An arginine on a loop stood out among the otherwise helical residues of the site studied here, on a bacterial anti-sigma factor antagonist. The binder was a 113-residue nanobody, numbered sequentially along its chain rather than by an antibody scheme. All structures and binding outcomes below were computed, and none was measured.

Target sequence: MELNTNLENDVLIIEIIGHLDTVTAPVYEKKMLELMADNQLFAADCSQLDYVSSSGLRVLLMTLKTITNKGGKFILYGLQEPVLEVFKICRFDNLFSIVADKEAALQQIND

Starting nanobody: EVQLVESGGGVVQPGGSLRLSCVASRITFPPLAMAWYRQTPGNQRDWLATITVLGDTEYADSVKGRFTVSRDNAKNTVYLQMNSLRPEDTALYYCRDVLDNYWGQGTLVTVSS

Predicted complex (target, then binder):
């Protein structure tokens, strides 16, 4: 799993690449804790997120809760269909803000 | 590896109530989605209810209003409260971890008239 970052107009773009599973979830958590200390607005590029386990869903949920409690926003875009199906099992598709692409994510953050 | 154990089944008269339990063990966090199913001989397992880690619930039409699913994440336990039981509710009842696809061994409920 790779996690790349790029700051655009006060929005931190997080590119999540590969698998978010029991092995990689702790690496994700540690990095996101550091980023959330200095940022409140996040857009996650999920277009190269190929797999999410239940452990992966748990750390995504914790990210959403932490950011929201600080008054920020956490928007996901580009989710692949197999991953979106996993979100739907837990009704996470109703909980997370999920949009098609980066432009939609940046527009929704400004709303 | 997650282990699920159902309990609380038994024999009850029509109109009676039972509460089933499903205890999850060997887990590092509460299962994100748990469901109850039942099965009669010769038939497929029928979905009854689902509860998410957030407490969202969904019910099959056949049991809505009579059955209530709930959970206690501190005990890693999911419950099925069954009220106004009917003879057609007689079945083997299973819990399932939906995302990781683990099943319990089932608990038998018999509603005799």
């Amino acid at each position: 799993m790779e996690l790349n970052t790029n700051l655009e107009n006060d929005v931190l773009i997080i590119e999540i690449i590969g698998h978010l599973d029991t092995v990689t979830a702790p690496v994700y958590e540690k990095k996101m804790l550091e980023l959330m200390a200095d940022n409140q607005l996040f857009a996650a590029d999920c277009s190269q997120l190929d797999y999410v386990s239940s452990s992966g869903l748990r750390v995504l949920l914790m990210t959403l809760k932490t950011i929201t409690n600080k008054g920020g926003k956490f928007i996901l875009y580009g989710l692949q269909e197999p991953v979106l199906e996993v979100f739907k099992i837990c009704r996470f598709d109703n909980l997370f803000s999920i949009v098609a692409d980066k432009e939609a994510a940046l527009q929704q953050i400004n709303d | 590896e997650v282990q699920l154990v159902e309990s609380g089944g038994g024999v009850v008269q029509p109109g009676g109530s039972l509460r089933l339990s499903c205890v999850a063990s060997r887990i590092t966090f509460p299962p994100l989605a748990m469901a109850w199913y039942r099965q009669t001989p010769g038939n497929q397992r029928d979905w009854l209810a689902t509860i998410t880690v957030l407490g969202d619930t969904e019910y099959a039409d056949s049991v809505k209003g009579r059955f209530t699913v709930s959970r206690d994440n501190a005990k890693n336990t999911v419950y099925l409260q069954m009220n106004s039981l009917r003879p057609e509710d007689t079945a083997l009842y299973y819990c399932r971890d939906v995302l990781d696809n683990y099943w319990g061994q089932g608990t038998l409920v018999t509603v005799s008239s």

In the starting model, that arginine, target R91, formed a salt bridge with E58 in the binder's CDR2, while binder T52 and L54 rested on target C90 and L95, respectively. From CDR1, F29 lay against target S54, S55 and R58, and L32 against target S54, L57 and C90. From CDR3, V98 and L99 met target I89, and D100 hydrogen-bonded to target S54. Each mutant was built on the best design so far and compared with it. Mutations always refer to the binder.

The mutant L54W/D100S replaced the CDR2 leucine on target L95 and the CDR3 aspartate bonded to target S54. When both mutations were made, predicted binding fell sharply. No reliable pose emerged, so there were no new contacts to read. The bulky indole may have been hard to accommodate, or the short serine may have missed the hydrogen bond, but the two effects could not be separated.

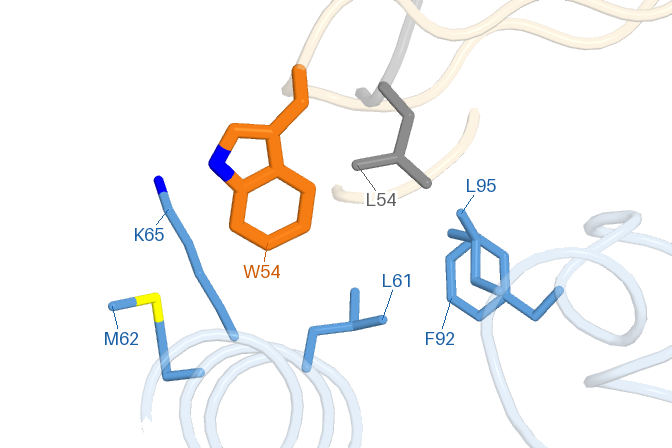
The L54W mutation near target L61, K65, F92 and L95, with the old side chain in gray, the new in orange and target residues in blue. Here and below, any dashes link polar atoms that lie close in one sampled model; the description keeps to bonds found in a majority of the models.

L99M altered the CDR3 leucine that lay against target S54, I89 and C90. Carrying it, the binder was impaired in predicted binding relative to the starting design. The complex could not be modelled with confidence. Methionine is also hydrophobic, but it is unbranched and more flexible, so the site may depend on leucine's shape as well as its apolar character.

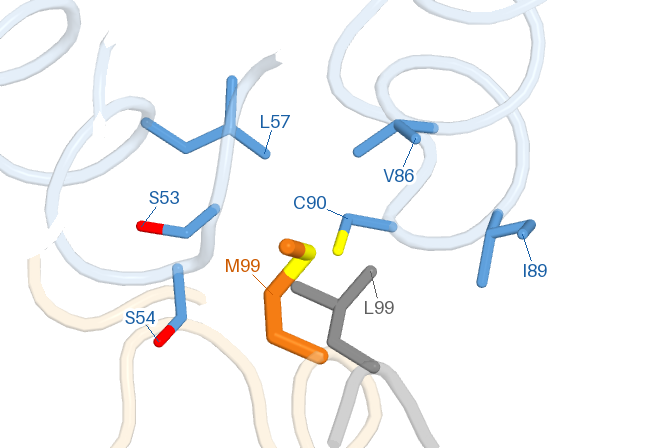
The L99M mutation beside target S54, L57, V86, I89 and C90.

V53I/L54Q changed two CDR2 neighbors, a valine that grazed target L61 and the leucine on target L95. Grafting the pair onto the starting design improved its predicted grip, and both were carried forward. Binder I53 made no lasting contact, and Q54 stayed on target L95. Binder T52 gained target R91, while L99 lost target C90. Position 54 evidently tolerated a polar side chain, although neither mutation could be credited alone.

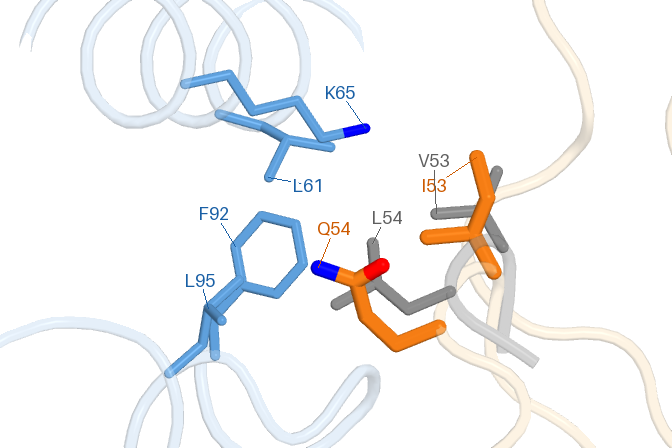
The V53I/L54Q mutations with target L61, K65, F92 and L95.

T52W put a large aromatic residue in place of the CDR2 threonine touching target C90 and R91. The net result was poorer predicted binding. The tryptophan kept both contacts and hydrogen-bonded to the backbone of target I89, and binder D56 gained a salt bridge with target R91. However, binder Q54 left target L95, and both V98 and L99 left target I89. The ring probably pushed neighboring hydrophobic contacts apart, at a cost the new polar bonds did not repay.

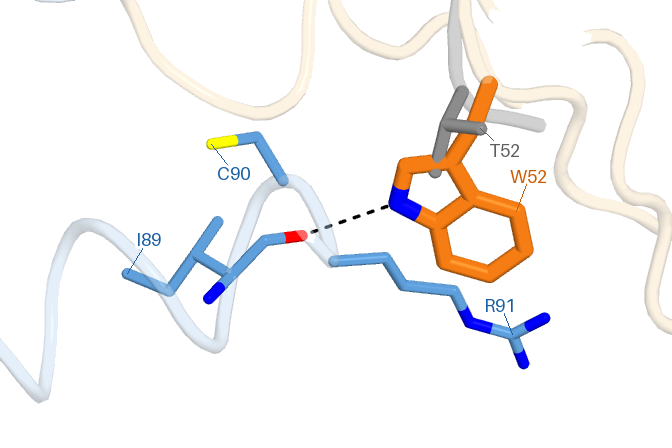
The T52W mutation beside target I89, C90 and R91.

T52I/E58N changed the same threonine together with the glutamate paired with target R91. This mutant showed a large loss of predicted affinity. Binder I52 retained target C90 and R91, and L99 regained target C90, but N58 only brushed the arginine. Loss of the salt bridge was the likeliest cause, though a contribution from the larger residue at 52 was not excluded.

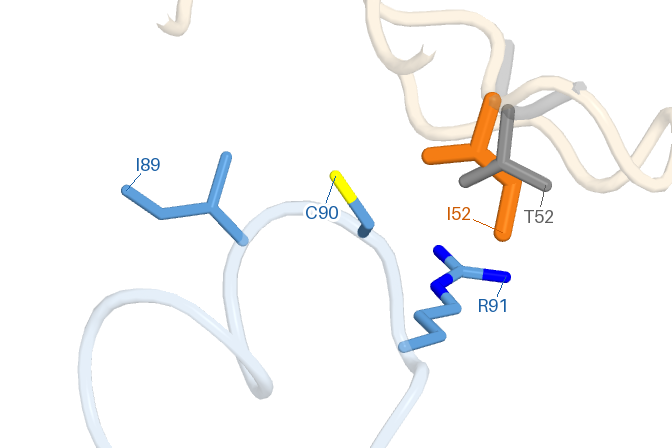
The T52I mutation beside target I89, C90 and R91.

L99E introduced a charge where the CDR3 leucine now contacted target S54, L57 and I89. It rendered the binder far less potent in predicted binding, and no dependable pose was found. A carboxylate among largely apolar neighbors would have to shed water with little compensation, which plausibly added to the loss of leucine's shape.

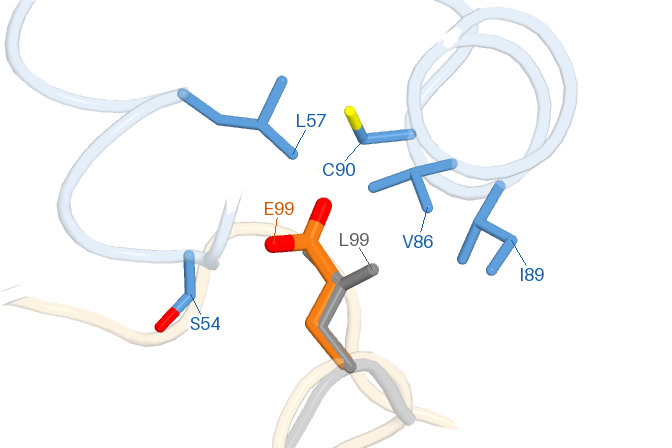
The L99E mutant laid onto the earlier design's pose, with target S54, L57, V86, I89 and C90.

Q54E exchanged amide for carboxylate on the CDR2 residue resting on target L95. With this mutation, predicted binding went up, and the mutant became the best design so far. Binder E54 kept the contact with target L95 and added a salt bridge to target K65. Because glutamine and glutamate are nearly the same shape, the gain most likely came from the charge pair.

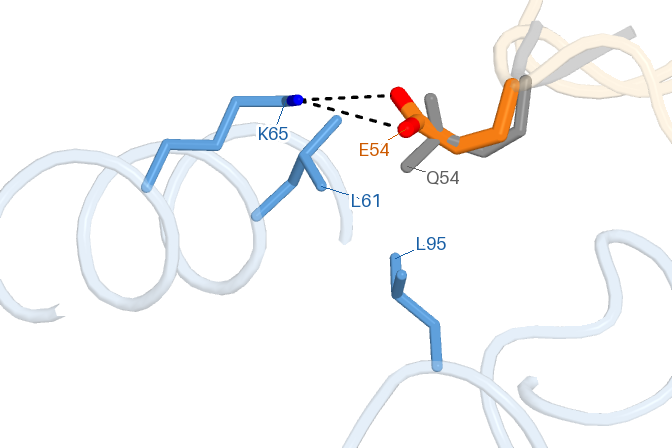
The Q54E mutation with target L61, K65 and L95.

T52V swapped a hydroxyl for a methyl group on the threonine against target C90 and R91. Carrying it, the binder was essentially unchanged in predicted binding, and threonine was retained. Valine made the same two contacts. The hydroxyl thus seemed dispensable, and a compact, branched shape appeared to be what suited this position.

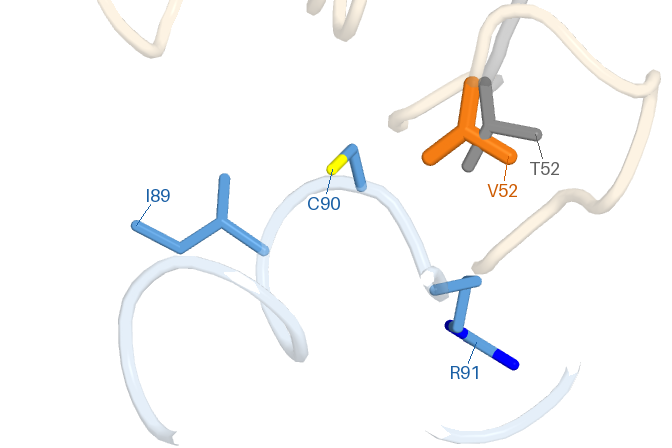
The T52V mutation beside target I89, C90 and R91.

I53Q replaced a CDR2 isoleucine that lightly touched target L61 and F92. Grafting it onto the best design so far greatly loosened the predicted grip. The glutamine made only glancing contact with target R58 and L61. Such faint contacts did not explain so large an effect, although an apolar residue here may have helped shape the loop or shield target F92.

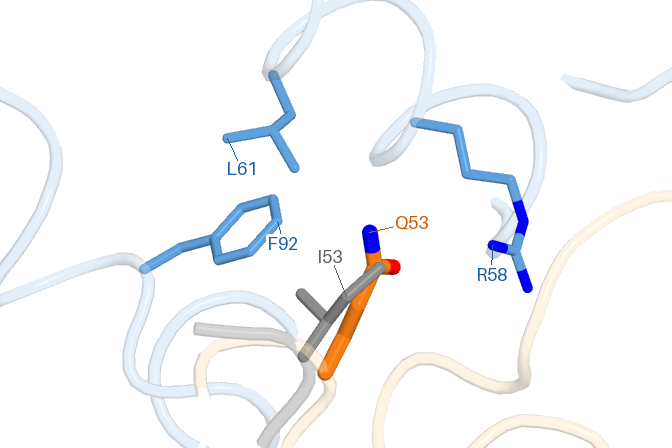
The I53Q mutation with target R58, L61 and F92.

L32I moved the branch point of the CDR1 leucine, which by then sat against target L57 and F92. The outcome was much poorer predicted binding. Isoleucine kept target F92 but traded target L57 for R58 and C90. Binder E54 gained target L61, whereas binder A33, V98 and L99 lost target C90, I89 and S54, respectively. Branching next to the backbone apparently fitted this hydrophobic patch badly enough to shift the wider interface.

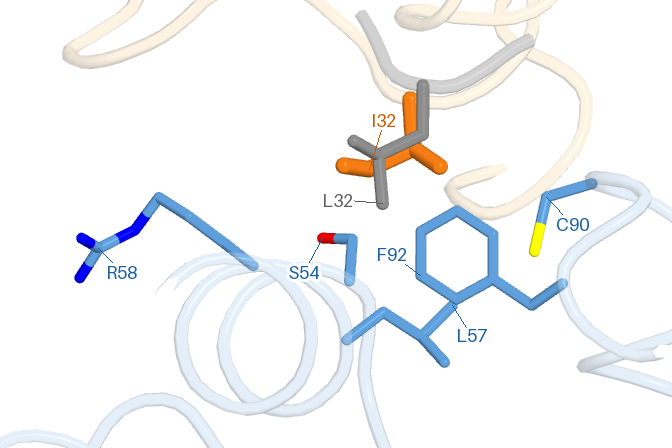
The L32I mutation among target S54, L57, R58, C90 and F92.

V98R placed a long, charged side chain where a CDR3 valine touched target I89. The mutant showed a gain in predicted affinity and was carried forward. Binder R98 still lay on target I89 and formed no salt bridge with the target. Elsewhere, binder I53 settled onto target F92, and L99 recovered target C90. The benefit may have come from subtly better seating of the loops rather than from the charge.

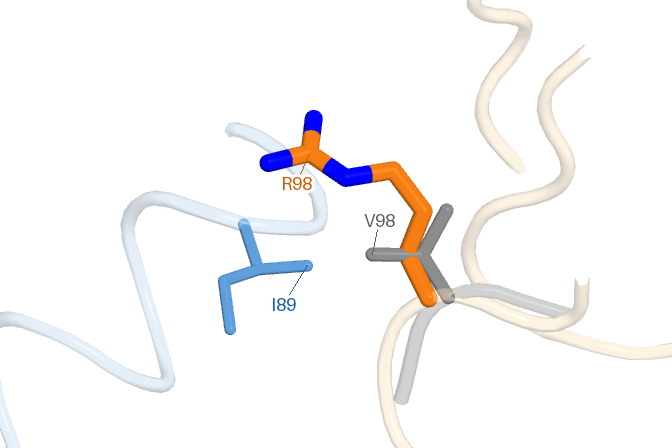
The V98R mutation beside target I89.

L32G/L99F removed the CDR1 side chain on target L57 and F92 and enlarged the CDR3 side chain on target S54, L57, I89 and C90. The pair rendered the binder far less potent in predicted binding, with no trustworthy pose. Glycine would leave a gap and phenylalanine might crowd its neighbors. Other replacements of each leucine had already fared poorly, so either could have been responsible.

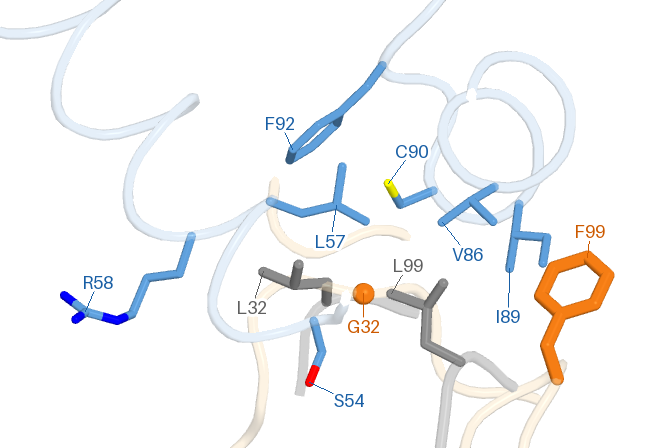
The L32G/L99F mutant laid onto the earlier design's pose, with target S54, L57, R58, V86, I89, C90 and F92.

D100N neutralized the CDR3 aspartate that hydrogen-bonded to target S54. When this mutation was made, predicted binding dropped steeply. Asparagine preserved the hydrogen bond, but binder I53 lost target F92 and L99 lost target C90. A carboxylate is a stronger acceptor than an amide and may also have steadied the loop, though the contacts only partly accounted for the size of the drop.

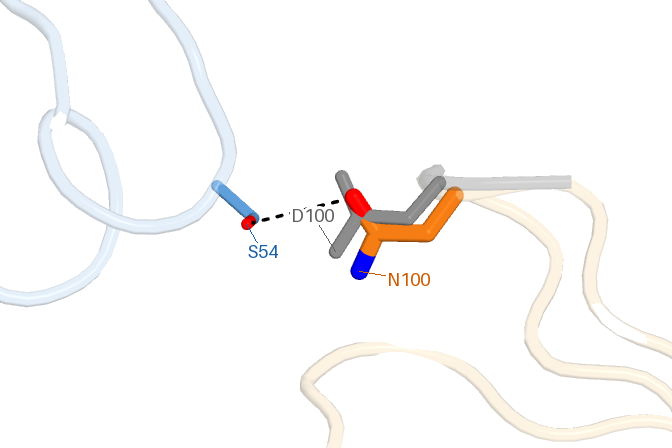
The D100N mutation beside target S54.

R98M substituted a long, neutral side chain for the arginine on target I89. Carrying it, the binder was about equal in predicted binding to the best design so far, and arginine was kept. Methionine only skimmed target I89. Neither a positive charge nor close contact seemed necessary here, and the advantage over valine may have lain in length or the absence of branching near the backbone.

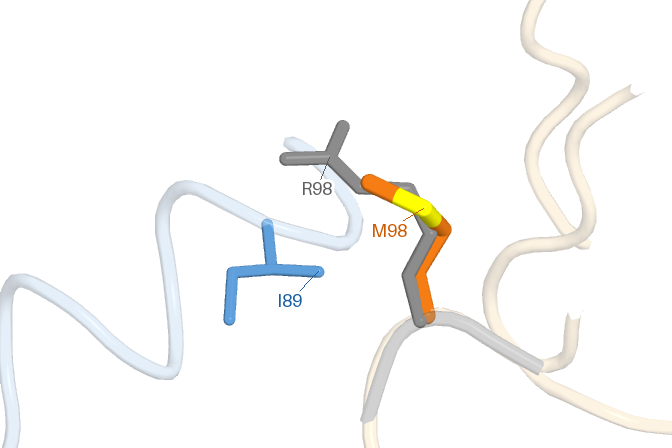
The R98M mutation beside target I89.

A33V/T52S enlarged the CDR1 alanine against target I89 and C90 and trimmed the CDR2 threonine against target C90 and R91. Adding the pair to the best design so far loosened its predicted grip. Binder V33 kept both contacts, but S52 held only target R91. Binder F29 lost target S54 and S55, and I53 lost target F92. Crowding at 33, the missing methyl group at 52, or both could have been the cause.

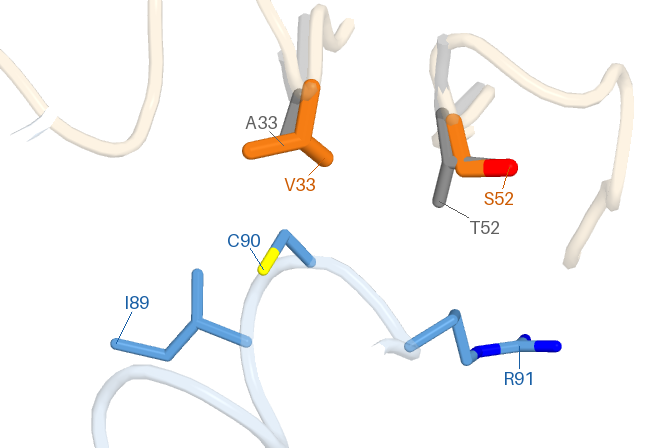
The A33V/T52S mutations with target I89, C90 and R91.

F29L removed the CDR1 aromatic ring that spanned target S54, S55 and R58. The net effect was poorer predicted binding. Leucine reached only target R58, which also gained a hydrogen bond from the backbone of binder P30 and a contact with L32. Meanwhile, binder L32 and I53 both lost target F92. The broad ring probably covered the two serines and positioned CDR1 in a way leucine could not.

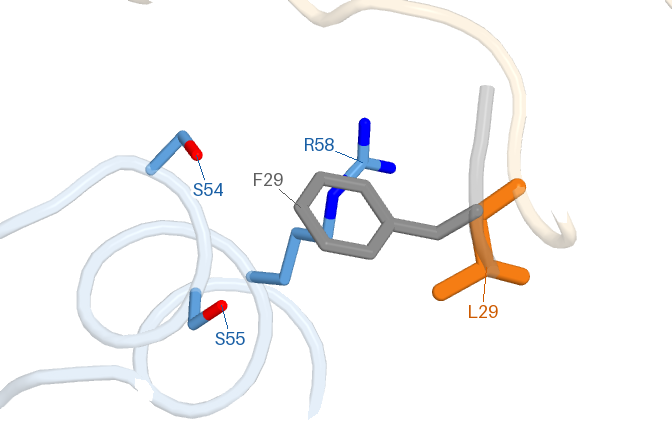
The F29L mutation beside target S54, S55 and R58.

A33L lengthened the CDR1 alanine touching target I89 and C90. This mutant showed a large loss of predicted affinity. Despite its size, leucine only grazed target I89. Binder F29 moved off target S54 and S55 onto target M62, and I53 lost target F92. The same contacts had vanished with A33V/T52S, suggesting that extra bulk at 33 displaced the binder from a closely fitting surface.

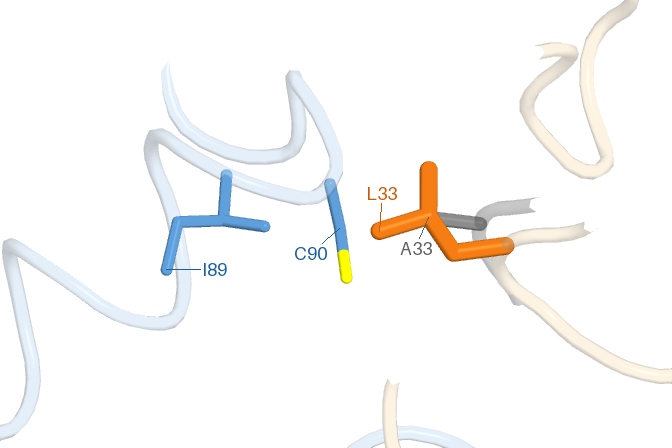
The A33L mutation beside target I89 and C90.

L32S put a small polar residue in place of the CDR1 leucine on target L57 and F92. It rendered the binder much less potent in predicted binding, and the model yielded no convincing pose. Serine presumably left the hydrophobic patch unfilled. Together with L32I, this pointed to a need for both the bulk and the particular shape of leucine.

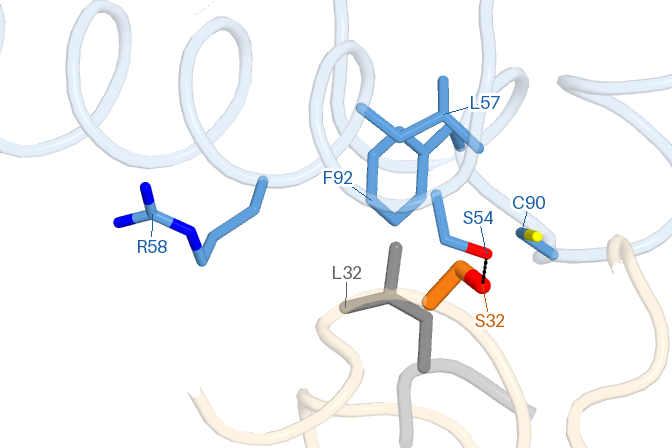
The L32S mutation among target S54, L57, R58, C90 and F92.

The best design overall carried V53I/L54E/V98R. Its predicted binding was far better than that of the starting nanobody, and its interface was modelled with confidence.

Final nanobody: EVQLVESGGGVVQPGGSLRLSCVASRITFPPLAMAWYRQTPGNQRDWLATITIEGDTEYADSVKGRFTVSRDNAKNTVYLQMNSLRPEDTALYYCRDRLDNYWGQGTLVTVSS

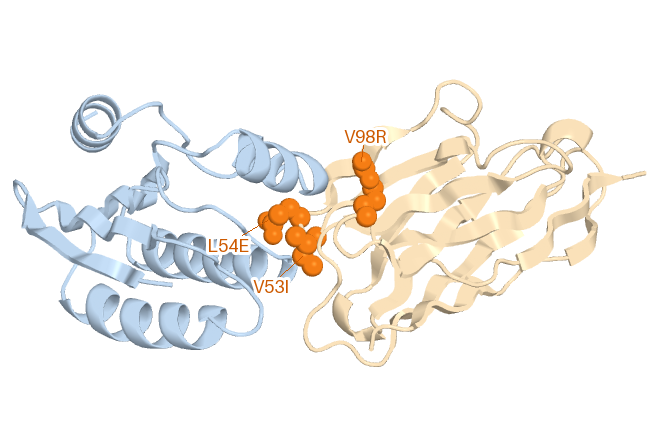
The whole final complex, with the target in pale blue, the binder in pale orange and the side chains that differ from the start as orange spheres.

The predictions favored a closely fitted hydrophobic center over target L57, I89, C90 and F92. On the binder, this meant leucines at 32 and 99, alanine at 33, a compact threonine or valine at 52 and an apolar isoleucine at 53, with phenylalanine at 29 covering target S54, S55 and R58. Around that center they favored acidic side chains: binder E54 for target K65, binder D100 for target S54 and, on less direct evidence, binder E58 for target R91. Binder position 98 did equally well with arginine or methionine. The models disfavored added bulk at 33, a large ring at 52, loss of the ring at 29, glutamine at 53, neutral replacements for the acids, and every substitution tried at the two central leucines, even conservative ones.